# Designing a minibinder against sporulation protein YqfC

The target is sporulation protein YqfC from Candidatus Faecivivens, or possibly one domain of it, and the binder is an 85-residue miniprotein.

Target sequence: MAKKSNGFWDELKISMTAPFQVWENGVIYTERCSAVLDIGEGYLRFKLGKIPCTIWGSGLEILSYQDNRLLARGEVERIDFG

Starting binder: GIYTAKEFFEIIENDKDSIVEIGGLITVKDSKELGELLYKRGYKILIAQAYLPEEEDEEELVIFIKLKVKKERNGFLSSEEEKNN

Predicted structure:
Amino acid sequence: MAKKSNGFWDELKISMTAPFQVWENGVIYTERCSAVLDIGEGYLRFKLGKIPCTIWGSGLEILSYQDNRLLARGEVERIDFG
Amino acid sequence: GIYTAKEFFEIIENDKDSIVEIGGLITVKDSKELGELLYKRGYKILIAQAYLPEEEDEEELVIFIKLKVKKERNGFLSSEEEKNN
């Protein structure tokens, strides 16, 4: 459970189907984005289903939003759910 | 079971590796607190994934998170670098 489980590699395969993801290269992706609420200089706010979510960081930009699928990028510093 | 933010954080802190992979169930409230603890400590989230239950209610919601966290485990993230102000 803690670290070094081979599950991390298996989780990369599974993560292609995860409802919300942030990646090392700064890619942010979810298939459950019901709304984009706001984007500003250091934040991106959106909803995962009914849960408001705020990503704090820099260089945040939305690359696409279609069919509840949000693709964004930037340097992520903090993620707040709720 | 469901982990508190403190329990998650302690597992990460007690790990000697500079990069820690961890996952588990956590409330939405505790996931926010965990994020604050990691940020205040200077740790960087390299990968984050969240799996949401079918019934979504933000106040009672338990999510499954998976994190890959980079610590400043060069052994020397000291209080000198965290000194206030």
């Amino acid at each position: 459970m803690a670290k070094k489980s081979n599950g991390f590699w298996d989780e990369l395969k599974i993560s292609m189907t995860a409802p919300f993801q942030v990646w090392e290269n700064g890619v942010i992706y979810t298939e459950r984005c019901s709304a984009v609420l706001d984007i500003g200089e250091g934040y991106l706010r959106f909803k995962l289903g009914k849960i408001p979510c705020t990503i704090w960081g820099s260089g945040l930009e939305i690359l696409s939003y279609q069919d509840n699928r949000l693709l964004a990028r930037g340097e992520v510093e903090r993620i707040d759910f709720g | 079971g469901i982990y508190t933010a403190k329990e998650f954080f302690e597992i990460i802190e007690n790990d000697k590796d500079s990069i820690v992979e961890i996952g588990g169930l956590i409330t939405v409230k505790d996931s926010k607190e965990l994020g604050e603890l990691l940020y205040k400590r200077g740790y960087k989230i390299l990968i984050a994934q969240a799996y949401l239950p079918e019934e979504e209610d933000e106040e009672e919601l338990v999510i499954f998170i998976k994190l890959k966290v980079k610590k400043e485990r060069n052994g020397f993230l000291s209080s000198e670098e965290e000194k206030n102000n």

The site centres on a target strand running from Phe20 to Trp23, which pairs backbone to backbone with the binder's second strand. Around it lie hydrophobic target residues, including Leu48, Ile51 and Phe81, and charged ones such as Arg32 and Arg78.

All structures and outcomes here are computed, not measured. Each design makes replacements in the running best, initially the starting binder, and is compared with it.

## The pairing strand and its neighbouring loop

Binder Ile47, in the pairing strand, rests against target Phe8 and Trp23. Would I47T bind more weakly than the running best, or more strongly?

Result: Much more strongly, the prediction says, and it becomes the running best. Thr47 keeps target Trp23 and trades Phe8 for Glu24. Threonine suits a strand as isoleucine does, and its hydroxyl may be more comfortable beside the charged glutamate.

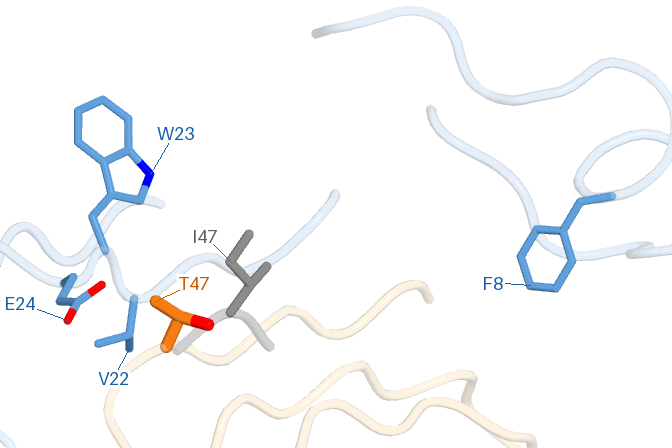
I47T near target Phe8, Val22, Trp23 and Glu24, with the old side chain gray, the new one orange and target residues blue. Throughout, dashed lines are the polar contacts of just the one model drawn; the text follows the consensus of the predictions, so the two can differ.

Binder Ala48 makes a backbone hydrogen bond with target Val22, while Leu52, in the following loop, touches target Leu48. Does A48V+L52F improve on the running best?

Result: Yes, predicted binding improves, and both are kept. Val48 retains the bond and adds contact with target Phe20, Val22 and Ile79. Phe52 reaches target Arg32, Leu48, Ile51 and Phe81, and its backbone bonds to Ser15. Fuller hydrophobic packing probably helps, though neither replacement can be credited alone.

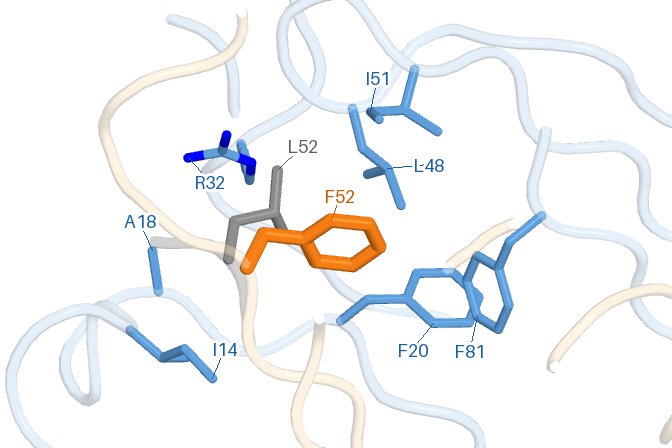
L52F among target Phe20, Arg32, Leu48, Ile51 and Phe81.

The binder's loop residue Pro53 only brushes target Lys13, Ile14, Ser15 and Arg32. Does P53K strengthen binding?

Result: No, predicted binding gets much weaker. Lys53 finds no lasting partner, and binder Phe52 loses its bond to target Ser15. Proline's rigidity may hold the loop in shape, and lysine also brings positive charge near basic target residues.

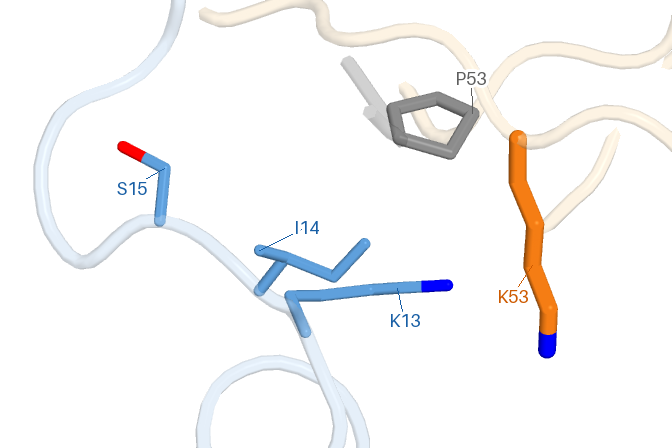
P53K beside target Lys13, Ile14 and Ser15.

Binder Tyr51 ends the pairing strand against target Met16 and Pro19, while Glu54 grazes target Lys13 and Ser15. Is Y51D+E54S predicted to strengthen or weaken binding?

Result: Predicted to weaken it. The binder shifts, Asp51 keeps only target Pro19, and Ser54 has no steady contact. Binder Glu56 also loses its salt bridge to target Arg32. Losing the broad aromatic ring is a plausible cause, but this pair cannot isolate it.

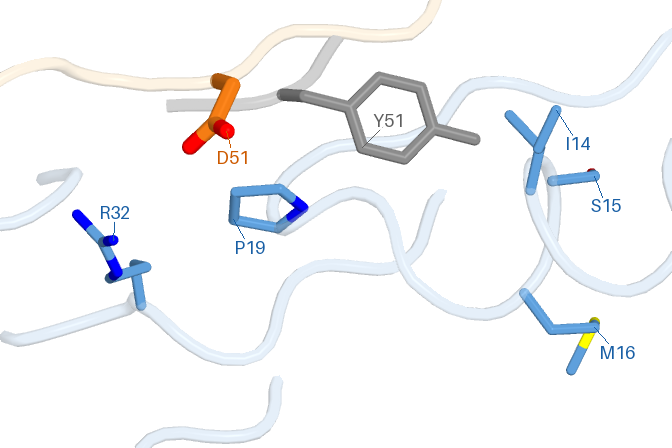
Y51D with target Ile14, Ser15, Met16, Pro19 and Arg32.

Binder Ile45 in the pairing strand and Glu55 in the loop have no steady target contact, and Val62 in the third strand skims target Ile14. What does I45L+E55D+V62P do to binding?

Result: It improves predicted binding, and all three carry forward. Leu45 meets target Ile79, Pro62 meets Leu12, and Asp55 lightly touches Lys13. The added hydrophobic contacts may outweigh lost salt bridges to target Arg32 and Arg78, though each replacement's share is unknown.

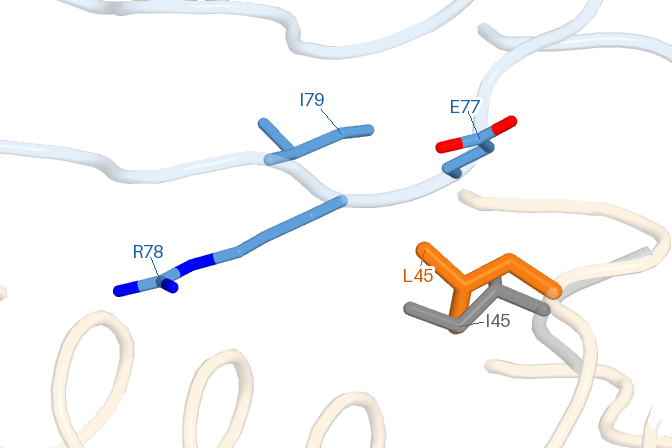
I45L next to target Glu77, Arg78 and Ile79.

Binder Glu54 now lies against target Ser15 and makes a backbone hydrogen bond with Lys13. Would E54S alone bind more weakly or more strongly?

Result: More strongly, by prediction, making it the running best. The binder shifts, the Ser54 backbone bonds to target Arg32, and Tyr51 settles on target Ile14 and Ser15. A small residue may let the loop reseat. The earlier design containing E54S lacked Tyr51 and the latest replacements, so context probably matters.

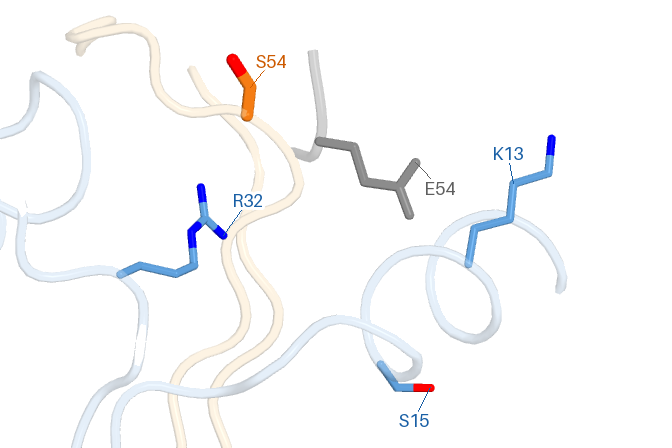
E54S near target Lys13, Ser15 and Arg32.

## The helix and strands around the site

Binder Gly35, in the second helix, sits at the fringe of target Arg78. Val48 contacts target Val22 and Ile79, and the Ser54 backbone bonds to target Arg32. Does G35E+V48L+S54A improve on the running best?

Result: No, predicted binding declines sharply. Glu35 touches target Ile79 and Leu48 of the binder adds target Phe20 and Phe81, but Ala54 loses its bond. The binder moves, and its helix gives up contacts with target Arg78 and Asp80. Added bulk may be displacing it, though no single culprit can be named.

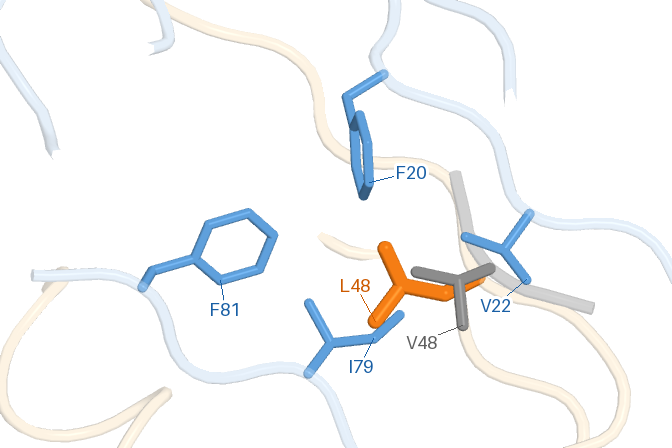
V48L among target Phe20, Val22, Ile79 and Phe81.

In the same binder helix, Ser31 makes only glancing contact with target Phe81. Does S31V strengthen binding?

Result: No, binding is predicted to be much weaker. Val31 does press against target Phe81, while binder Tyr39 loses target Arg78. A branched side chain may sit poorly in this helix, but the contacts do not explain so large a drop.

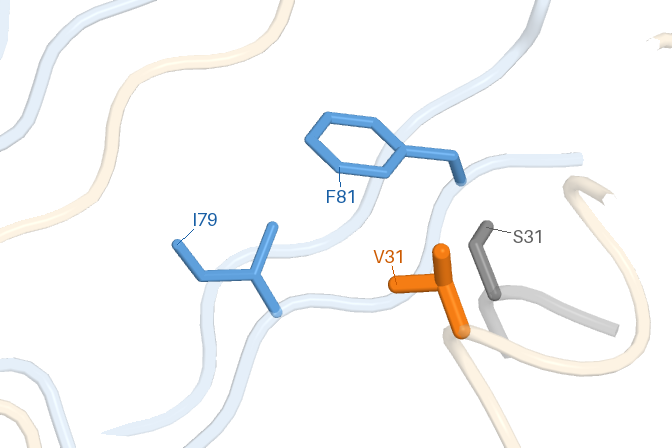
S31V beside target Ile79 and Phe81.

From the binder's third strand, Phe64 leans on target Glu11 and Ile14. Is F64A predicted to strengthen or weaken binding?

Result: Predicted to weaken it greatly. The binder repositions, Ala64 touches target Trp9 instead, and binder Phe52 and Asp55 lose their bonds to target Arg32. The large ring probably supports the target's helix in a way a methyl group cannot.

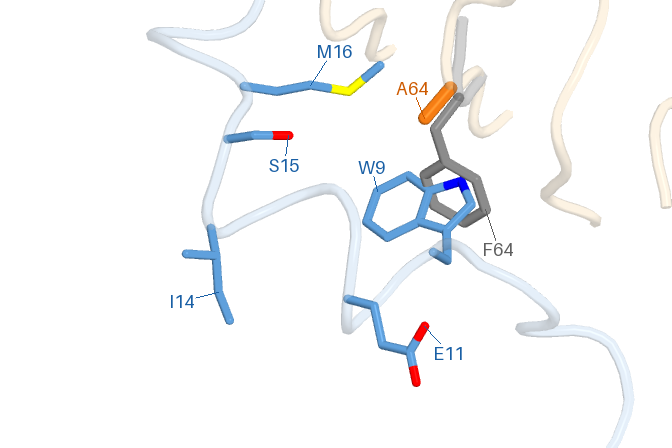
F64A with target Trp9, Glu11, Ile14, Ser15 and Met16.

Binder Leu25, in the first strand, touches target Glu11. Val28 in the helix and Ala50 in the pairing strand both contact target Phe81, and Ala50 also bonds to the Phe20 backbone. How does L25N+V28P+A50D affect binding?

Result: It severely impairs predicted binding, and no reliable bound arrangement emerges. Proline could disrupt the helix, aspartate could bury a charge, and asparagine removes hydrophobic surface. These possibilities cannot be separated.

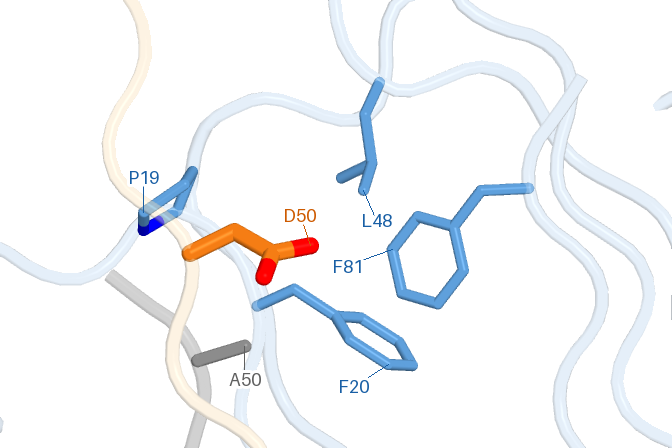
A50D near target Pro19, Phe20, Leu48 and Phe81.

## Side chains along the pairing strand

Binder Leu45 now only skirts the target stretch from Val76 to Ile79. Would L45M bind more weakly or more strongly?

Result: Much more weakly, by prediction. Met45 reaches target Arg78 and Ile79, but the binder shifts, and the backbones of its Phe52 and Ser54 lose target Arg32. The longer side chain may gain local contact at the loop's expense.

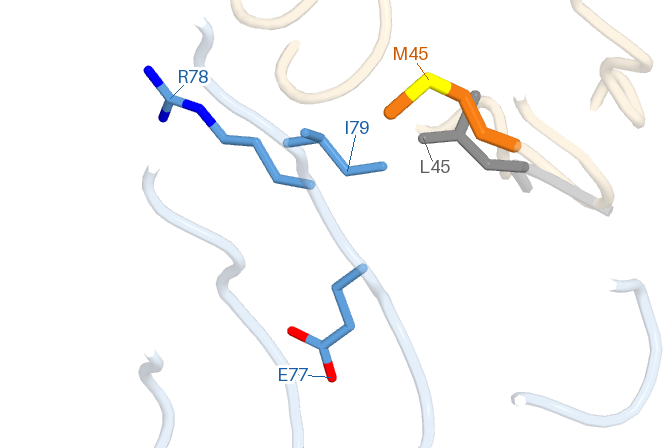
L45M beside target Glu77, Arg78 and Ile79.

Binder Leu45 has that same light contact, Val48 sits on target Val22 and Ile79, and Glu56 forms a salt bridge with target Lys50. Does L45V+V48Y+E56M improve on the running best?

Result: No, predicted binding falls a long way. Val45 has no steady contact, Tyr48 spreads across target Phe20, Ile79 and Phe81, and Met56 moves to target Ile51. The binder shifts and loses its salt bridges to target Lys50 and Arg32. Crowding and lost charge pairing could both contribute.

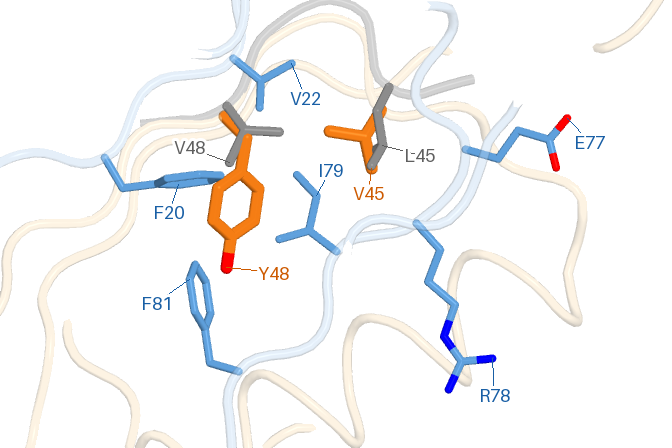
V48Y+L45V with target Phe20, Val22, Glu77, Arg78, Ile79 and Phe81.

Binder Val48 both bonds to the backbone of target Val22 and nestles against Val22 and Ile79. Does V48K on its own strengthen binding?

Result: No, predicted binding is far weaker. Lys48 keeps the backbone bond and lies along target Ile79 and Phe81, while binder Tyr51 leaves target Ile14 and Ser15. This hydrophobic patch probably suits neither lysine's charge nor its length, consistent with the poor showing of designs containing leucine or tyrosine here.

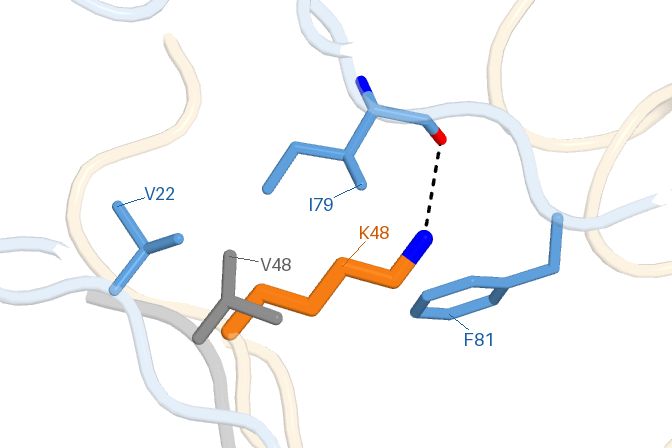
V48K against target Val22, Ile79 and Phe81.

## The loop facing target Arg32 and Lys50

Binder Glu56 lies against target Lys50 and pairs with its charge. Is E56F predicted to strengthen or weaken binding?

Result: Predicted to weaken it substantially. Phe56 turns to target Ile51, as methionine did, and binder Ser54 and Asp55 lose their bonds to target Arg32. Hydrophobic contact seems a poor substitute for a charge pair that may steady the whole loop.

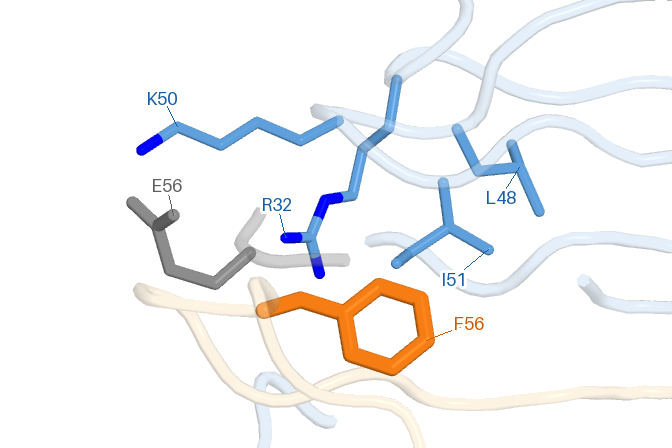
E56F near target Arg32, Leu48, Lys50 and Ile51.

Binder Asp55 now forms a salt bridge with target Arg32, touches Gly49 and bonds to the Lys50 backbone. What does D55N do to binding?

Result: It impairs predicted binding. The binder shifts, and Asn55 holds no steady target contact. Asparagine is nearly the same shape as aspartate, so the missing negative charge is the likely reason.

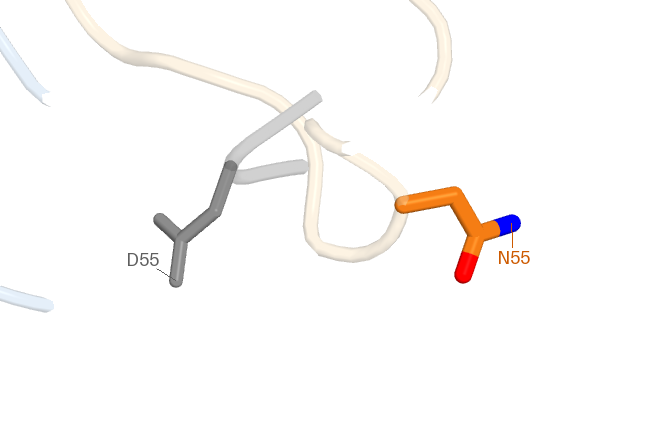
D55N, with the old binder laid onto the new pose and no target residue close enough to draw.

Binder Phe52 fits against target Leu48, Ile51 and Phe81, and its backbone bonds to Arg32. Would F52W bind more weakly or more strongly?

Result: Far more weakly, the prediction says. Trp52 touches target Pro19, Phe20, Arg32, Leu48 and Ile51 but loses Phe81 and the backbone bond. Neighbouring binder Tyr51 and Ser54 lose contacts too, suggesting the larger ring pushes the loop out of place.

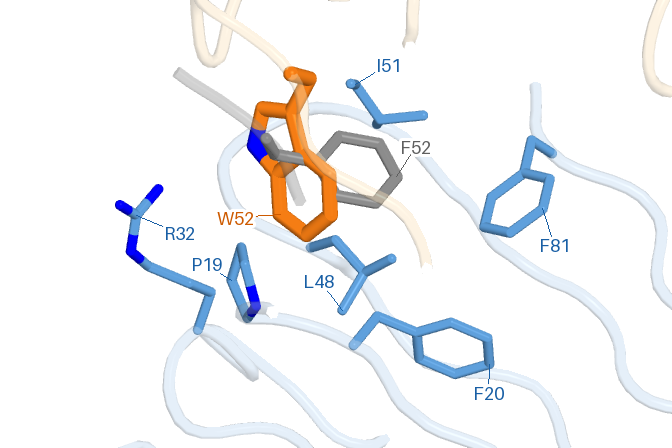
F52W among target Pro19, Phe20, Arg32, Leu48, Ile51 and Phe81.

Binder Tyr51 covers target Ile14, Ser15 and Pro19, next to Phe52 on the target's Leu48, Ile51 and Phe81. Does Y51I+F52G improve on the running best?

Result: No, predicted binding declines steeply, with no dependable placement of the binder. Removing both rings probably strips away much of the packing, and glycine may loosen the loop, but their separate effects are unknown.

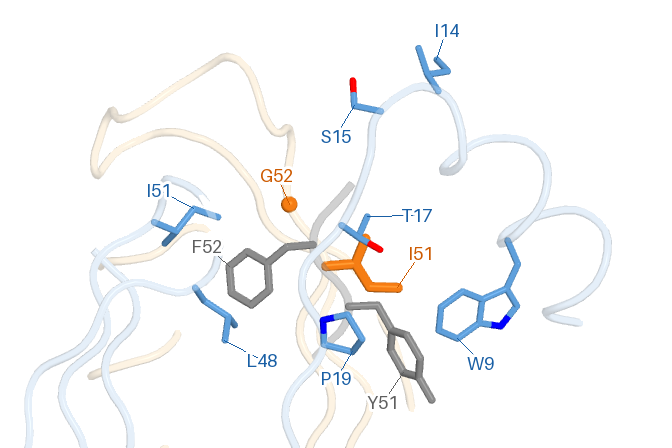
Y51I+F52G with target Trp9, Ile14, Ser15, Thr17, Pro19, Leu48 and Ile51.

## The whole interface

The best design overall carries I45L+I47T+A48V+L52F+E54S+E55D+V62P. It is predicted to bind far better than the starting binder, with a confidently modelled interface.

Best binder: GIYTAKEFFEIIENDKDSIVEIGGLITVKDSKELGELLYKRGYKLLTVQAYFPSDEDEEELPIFIKLKVKKERNGFLSSEEEKNN

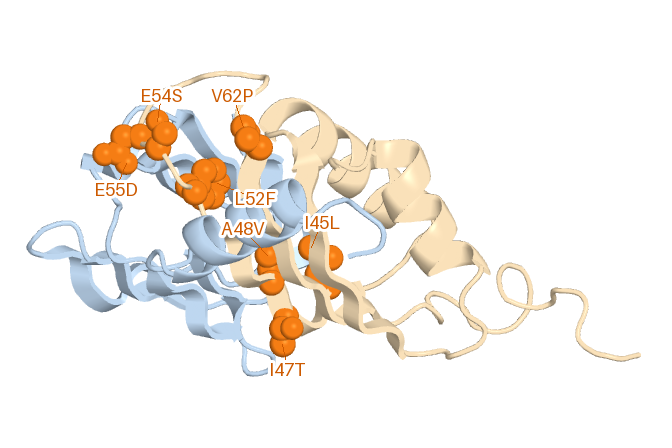
The final complex, with the target pale blue, the binder pale orange and side chains that differ from the start as orange spheres.

The predictions favor a binder whose positions 46, 48 and 50 pair with the backbone of target Glu24, Val22 and Phe20. Along that strand they favor leucine at 45, threonine at 47 and a compact hydrophobic valine at 48. Aromatic side chains supply broad packing: binder Tyr51 and Phe64 around target Ile14, and Phe52 on target Leu48, Ile51 and Phe81.

In the binder's loop, they favor proline at 53, a small serine at 54, and acidic residues at 55 and 56 facing target Arg32 and Lys50. The binder's helix adds Val28 against target Phe81 and a salt bridge from Glu36 to target Arg78.

They argue against removing those rings, neutralizing the loop's acids, placing lysine at 48 or 53, or enlarging positions 31 and 52. On this target, a new local contact often comes with lost contacts elsewhere, especially between the binder's loop and target Arg32.